The target was baseplate protein X: MTIYISKEGDQIDDIAYRYYNGMPGAYEAVLKANRGLSSRPHPLEAGVEIQLPPLEPPAETQEINLWD

The starting binder was a 125-residue nanobody (VHH): QLQLQESGPGLVKPSETLSLTCTVSGGSVSDGNYAWGWIRQPPGKGLEWIGHIYSGEDTDYNPSLENRVTISVDTSKNQFSLKLSSVTAADTAVYYCAREIFPDERYDFAFIDYRGQGTLVTVSS

Here is the predicted structure of the unmutated complex.
């Protein structure tokens, strides 16, 4: 799993947009993977570890993984 | 499979230079798609990005440390290294080496897809 270490002034939505190249649901996936991240002061302080989970595209763009 | 392994002294005296090496296996330190970085975690604190080396020669360092940090690469040994000069007790931490990616080709972000197990370095007289 890829992680990101924040710099002073980072915003979660910008981090998610950059990593996932604007894919829908990216921000929500990041929040789901990082318990309590949405309640932290924003913009972020430096040194916050952010987990970046895999985000699979919808079926129309890839083969469906039915067991996930 | 890519593996990163830290090596170096676990104890360093104040004012001396902390020196660590990361050995890369299952990949190449010369791979231009990646940067090779160092992070640390002081006891009871969050992770701190130290810096990285990109393209074998280009470096970016954390501004709070940049005057004491040197990161270098040795392609013949498939290794990269950290030197942190003039250490104090505040530099006591677990140090990790890491592989970094740049999904949007911007080098001002530290996206880490692999890291080593970490090595504790204690600064004590």
């Amino acid at each position: 799993m890829t992680i990101y270490i924040s710099k002073e002034g980072d915003q979660i939505d910008d981090i998610a947009y950059r990593y996932y190249n604007g894919m829908p649901g990216a921000y929500e996936a990041v929040l789901k993977a990082n318990r309590g991240l949405s309640s932290r002061p924003h913009p972020l302080e430096a040194g916050v570890e952010i987990q970046l989970p895999p985000l699979e595209p919808p079926a129309e763009t890839q083969e469906i993984n039915l067991w996930d | 499979q890519l593996q990163l392994q830290e090596s170096g002294p676990g104890l360093v005296k104040p004012s001396e230079t902390l020196s660590l090496t990361c050995t890369v296996s299952g990949g190449s330190v010369s791979d231009g798609n990646y940067a090779w970085g160092w992070i640390r975690q002081p006891p009871g604190k969050g992770l701190e990005w130290i810096g990285h080396i990109y393209s074998g020669e280009d470096t970016d360092y954390n501004p709070s440390l940049e005057n004491r940090v040197t990161i270098s690469v040795d392609t013949s040994k498939n290794q990269f290294s950290l030197k942190l000069s003039s250490v104090t007790a505040a530099d006591t931490a677990v140090y990790y080496c890491a592989r970094e990616i740049f999904p949007d080709e911007r080098y001002d972000f530290a996206f880490i897809d692999y890291r080593g197990q970490g090595t504790l370095v204690t600064v004590s007289s």

Residues are numbered sequentially along each chain, not by an antibody scheme. None of these nanobodies was made or assayed, and all structures and binding effects are predictions.

The target site combined strand residues, including I3, Y4, I5 and E49, with a helical surface bearing I15, R18 and Y19, and the loop residues K7 and L52. The starting binder's framework residues I39 and L47 covered target I5, and CDR3 supplied most other contacts. Binder I112 paired its backbone with target I3, F109 and F111 lay against target Y4, and D104 formed a salt bridge with target R18.

Each variant was made from the running best and compared with it. Mutations were carried forward only after a predicted gain.

## Variant 1: D113F

D113F caused a large predicted loss. The CDR3 aspartate had only grazed target M1 and T2. The variant could not be placed reliably on the target, so its contacts offered no explanation.

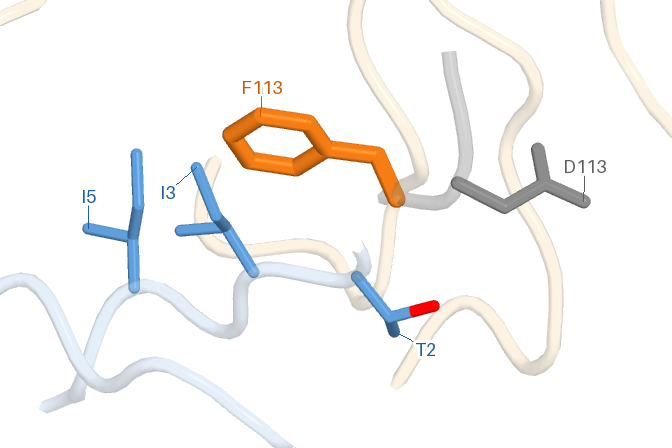
D113F near target T2, I3 and I5, with the old side chain gray, the new one orange and target residues blue. Only one of the repeated predictions is pictured each time, with dashes for its possible hydrogen bonds; the text goes by what most predictions agree on, which may be fewer bonds.

## Variant 2: D108E

With D108E, predicted affinity was essentially unchanged. Both residues made a backbone hydrogen bond with target K7, and glutamate kept the negative charge, so its extra methylene apparently mattered little.

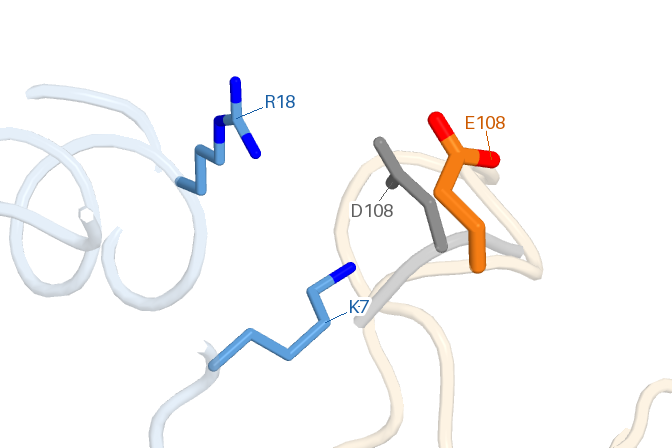
D108E beside target K7 and R18.

## Variant 3: R106W+A110F

R106W+A110F left the modelled interaction about as strong as before. Tryptophan stayed against target R18 while removing a positive charge next to it. F110 only brushed target Y4, and binder P103 lost contact with target Y19. The two mutations could have been individually neutral or could have offset each other.

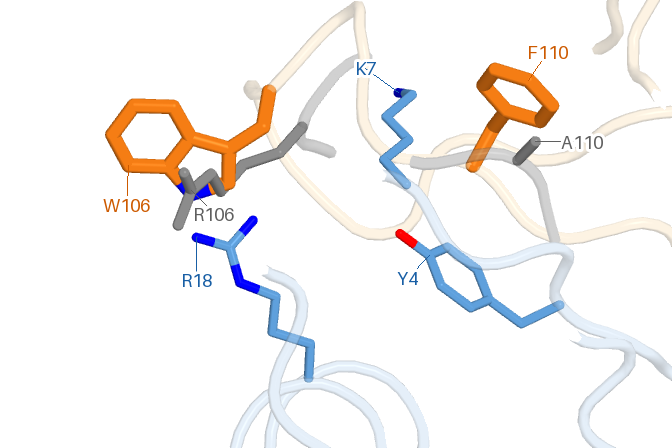
R106W+A110F with target Y4, K7 and R18.

## Variant 4: F111S

The F111S variant was predicted to bind more weakly. Phenylalanine had nestled among target Y4, Y19 and L52, whereas serine gave no dependable binding arrangement. A small polar side chain probably could not cover this aromatic and aliphatic patch.

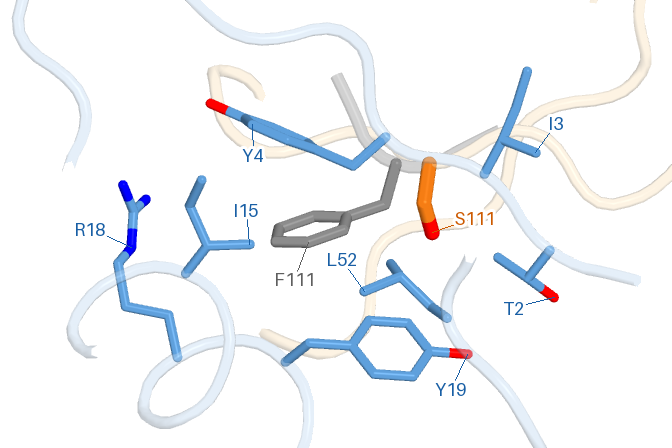
F111S among target residues including Y4, Y19 and L52.

## Variant 5: F109M

F109M produced a predicted gain and became the running best. Phenylalanine had contacted target Y4, K7 and R18; methionine kept Y4 and R18 but exchanged K7 for I15. Its flexible, unbranched chain may have fitted the nonpolar surface between strand and helix better than a rigid ring.

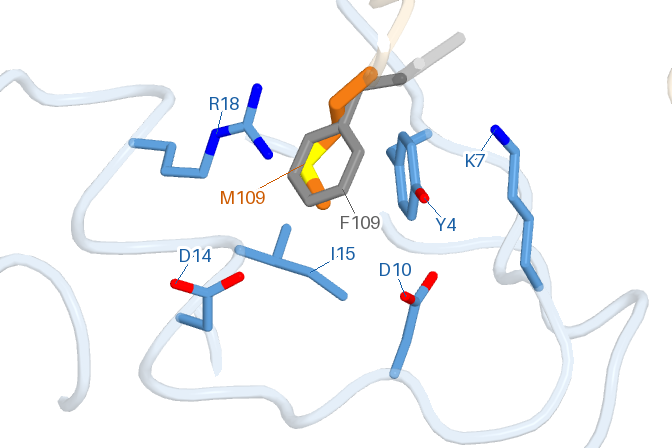
F109M with target Y4, K7, I15 and R18.

## Variant 6: D108E+F111L

Predicted affinity was much lower with D108E+F111L. In the running best, D108 had both its hydrogen bond with target K7 and a salt bridge with R18, and glutamate kept neither. L111 retained target Y4 and Y19 but traded L52 for T2. Binder D104 also lost its salt bridge, and P103 its contact with target Y19.

The earlier tolerance of D108E cast suspicion on F111L, but that test preceded F109M, so neither mutation could be blamed alone.

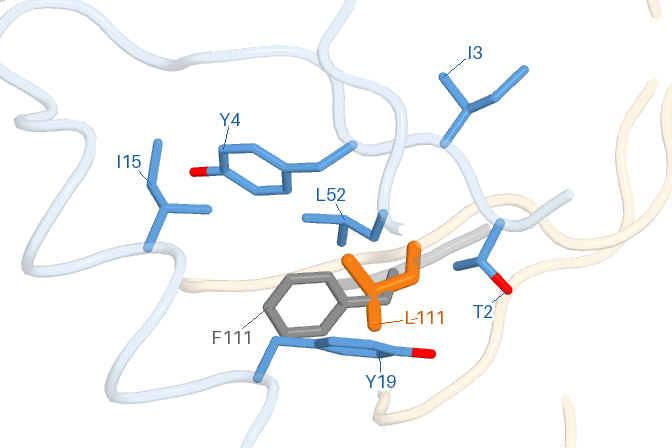
F111L with target T2, Y4, Y19 and L52.

## Variant 7: A110G

The modelled interaction got weaker with A110G. Neither residue made much contact with the target, but the neighbours shifted: D108 lost its bonds with target K7 and R18, and M109 lost target I15, although F111 gained R18. Glycine's backbone freedom may have unsettled this stretch of CDR3.

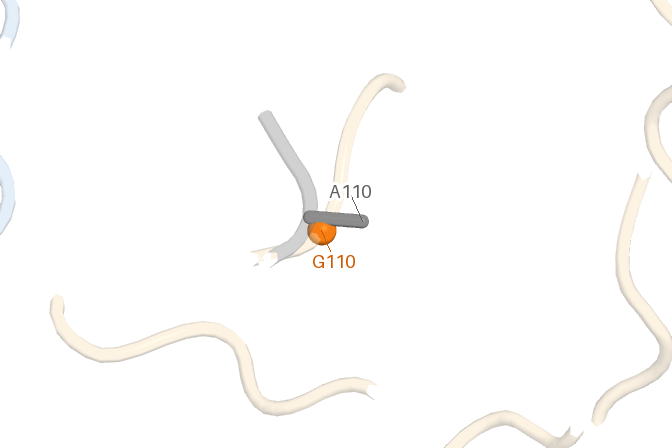
A110G, with no target residue close enough to draw.

## Variant 8: G32R+E57T

G32R+E57T was predicted to bind more tightly, and both mutations joined F109M in the running best. Neither position, in CDR1 and CDR2 respectively, held a steady target contact before or after. The pair made the binder more positive, but the contacts did not explain the result or show which mutation mattered.

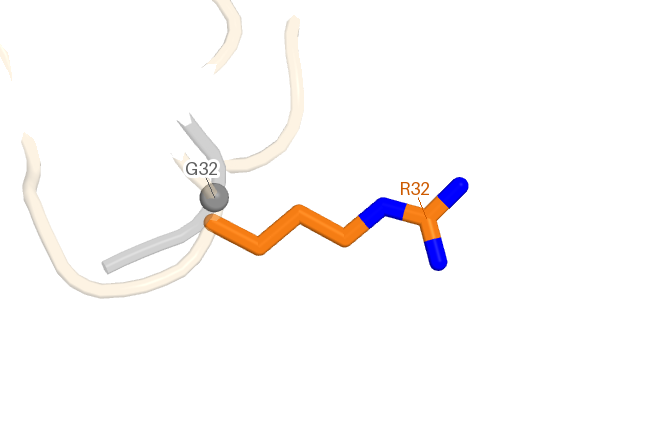
G32R, with no target residue within drawing range.

## Variant 9: D104V

A large predicted loss followed D104V. Aspartate had rested against target R18 and paired with its charge, whereas valine made no lasting target contact. The hydrogen bond from binder D108 to target K7 also disappeared, as did a contact between binder F111 and target I15. The salt bridge probably helped anchor the wider loop.

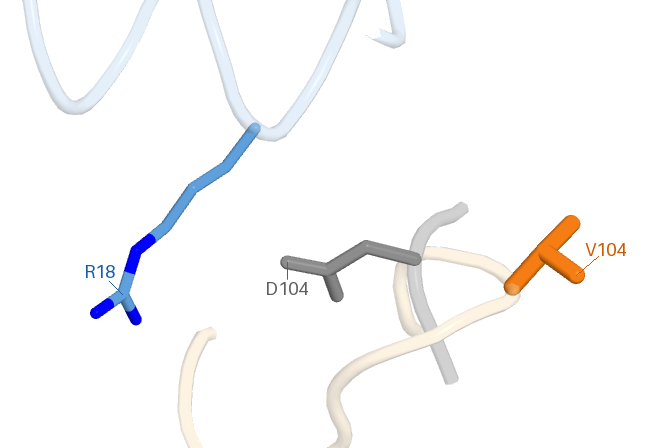
D104V beside target R18.

## Variant 10: S55G

S55G made no appreciable difference to predicted affinity. This CDR2 position had no stable contact with the target as either serine or glycine.

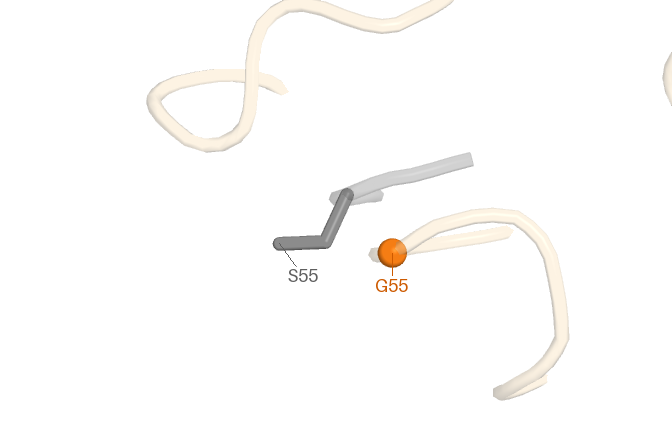
S55G, with no target residue near enough to show.

## Variant 11: R106S

Predicted affinity was higher with R106S, which entered the running best. Arginine had held its positive charge close to target R18, while serine only skimmed that residue. Binder P103 moved from target Y19 to R18, and F111 lost target I15.

Relief of charge repulsion was a plausible cause. Tryptophan had also removed the charge without a predicted gain, but it was much bulkier and had come with A110F.

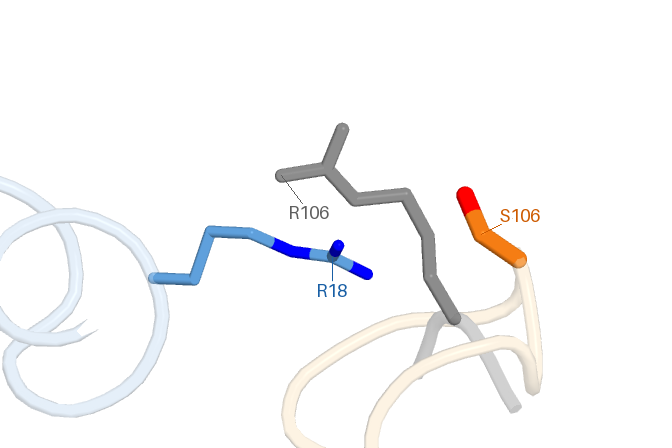
R106S next to target R18.

## Variant 12: N33D

The N33D variant was predicted to bind about equally well. Neither the amide nor the acid at this CDR1 position engaged the target. Binder F111 regained target I15, to no evident benefit.

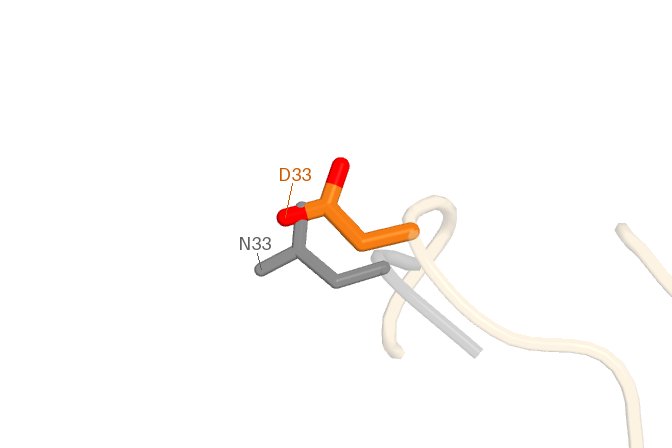
N33D, with no target residue close enough to appear.

## Variant 13: M109Y

M109Y was predicted to bind worse. Tyrosine kept methionine's contacts with target Y4, I15 and R18 and added a hydrogen bond to D14. Accommodating a rigid ring, or taking its hydroxyl out of water, may have cost more than the new bond returned.

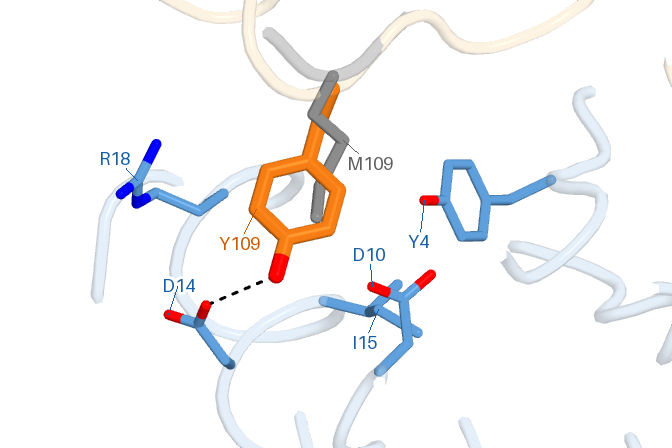
M109Y with target Y4, D14, I15 and R18.

## Variant 14: P103V

The modelled interaction held roughly steady with P103V. Valine kept proline's contact with target R18 and also reached Y19. Binder F111 gained target I15 while L47 lost target I5, suggesting a redistribution of nonpolar contacts with little net effect.

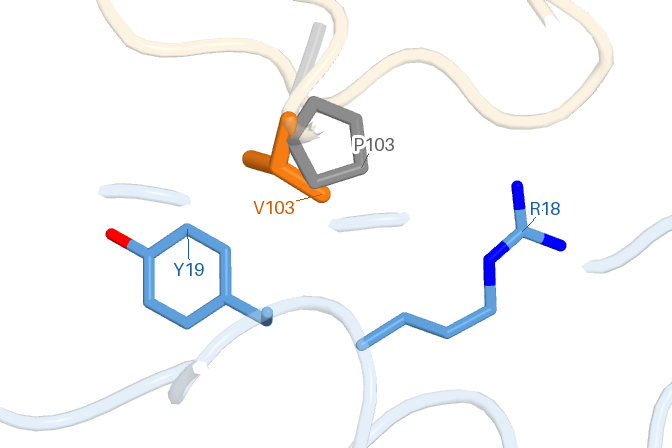
P103V beside target R18 and Y19.

## Variant 15: Y54F

Y54F left predicted affinity about level. Removing the hydroxyl cost no target contact, since this CDR2 residue had no persistent one. Binder F111 again picked up target I15.

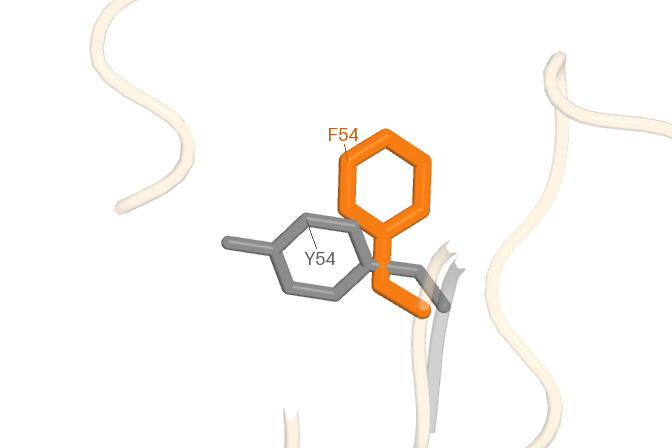
Y54F, with no target residue in drawing range.

## Variant 16: T59K

T59K brought neither a clear predicted gain nor a loss. It added a positive charge to CDR2, but lysine, like threonine, found no steady partner on the target.

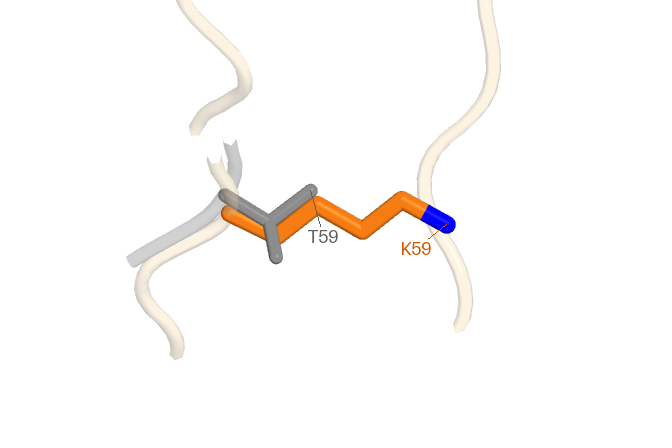
T59K, with no target residue near enough to draw.

## Variant 17: A110V

With A110V, the modelled interaction got much weaker. Valine, like alanine, only grazed target Y4. Elsewhere, binder L47 gained a backbone hydrogen bond with target G47, binder R115 formed a salt bridge with target E49, and P103 shifted from target R18 to Y19.

These contacts did not account for the predicted loss. Size alone seemed unlikely to, since phenylalanine had been tolerated alongside R106W. Valine's branching next to the backbone may instead have distorted the loop.

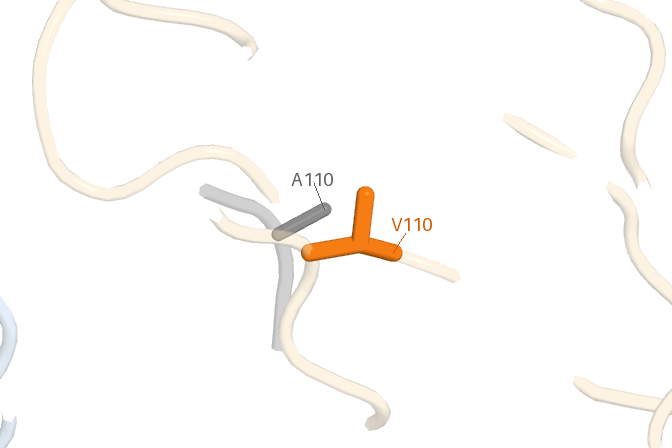
A110V, with no target residue close enough to show.

## Variant 18: M109F

M109F, which restored the starting residue, was predicted to bind much more weakly. Phenylalanine touched the same target residues as methionine (Y4, I15 and R18), so the difference presumably lay in how well it fitted among them. This agreed with both earlier comparisons of methionine and a ring at this position.

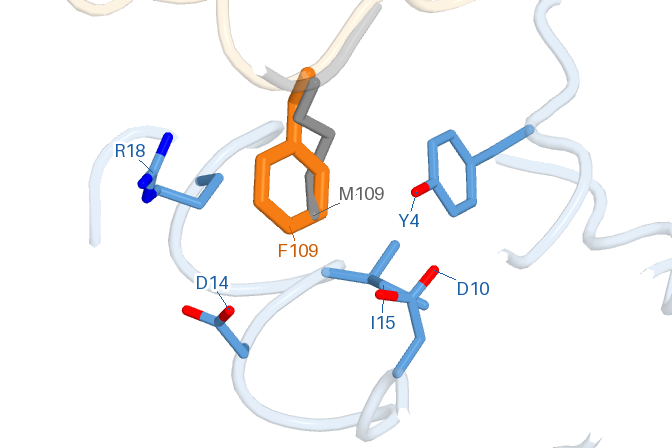
M109F with target Y4, D14, I15 and R18.

## The final design

The overall best was variant 11, carrying G32R+E57T+R106S+F109M: QLQLQESGPGLVKPSETLSLTCTVSGGSVSDRNYAWGWIRQPPGKGLEWIGHIYSGTDTDYNPSLENRVTISVDTSKNQFSLKLSSVTAADTAVYYCAREIFPDESYDMAFIDYRGQGTLVTVSS

It was predicted to bind far better than the starting nanobody, although confidence in its modelled interface was only moderate.

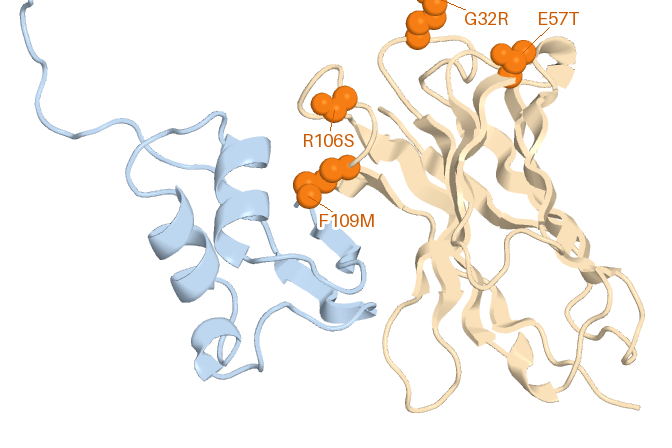
The final complex, with the target pale blue, the binder pale orange and side chains that differ from the start as orange spheres.

## What the predictions favored

Along the target's strand, the final design relied on I112 pairing its backbone with target I3, and on I39, L47 and I112 covering target I5, with framework W49 against nearby target K7. These positions were never varied. Between strand and helix, the predictions favored a flexible methionine at 109, against target Y4, I15 and R18, and phenylalanine at 111, against target Y4, Y19 and L52.

Around target R18, they favored aspartate at 104 and a small, neutral serine at 106. D108 also paired with R18, and position 103 accepted proline or valine. G32R+E57T helped as a pair for unexplained reasons, while the other CDR1 and CDR2 mutations changed little.

The predictions argued against arginine at 106, loss of the acid at 104, aromatic rings at 109, serine at 111 and the D108E+F111L pair. They also disfavored glycine or valine at 110 and phenylalanine at 113, even though the original residues there hardly touched the target.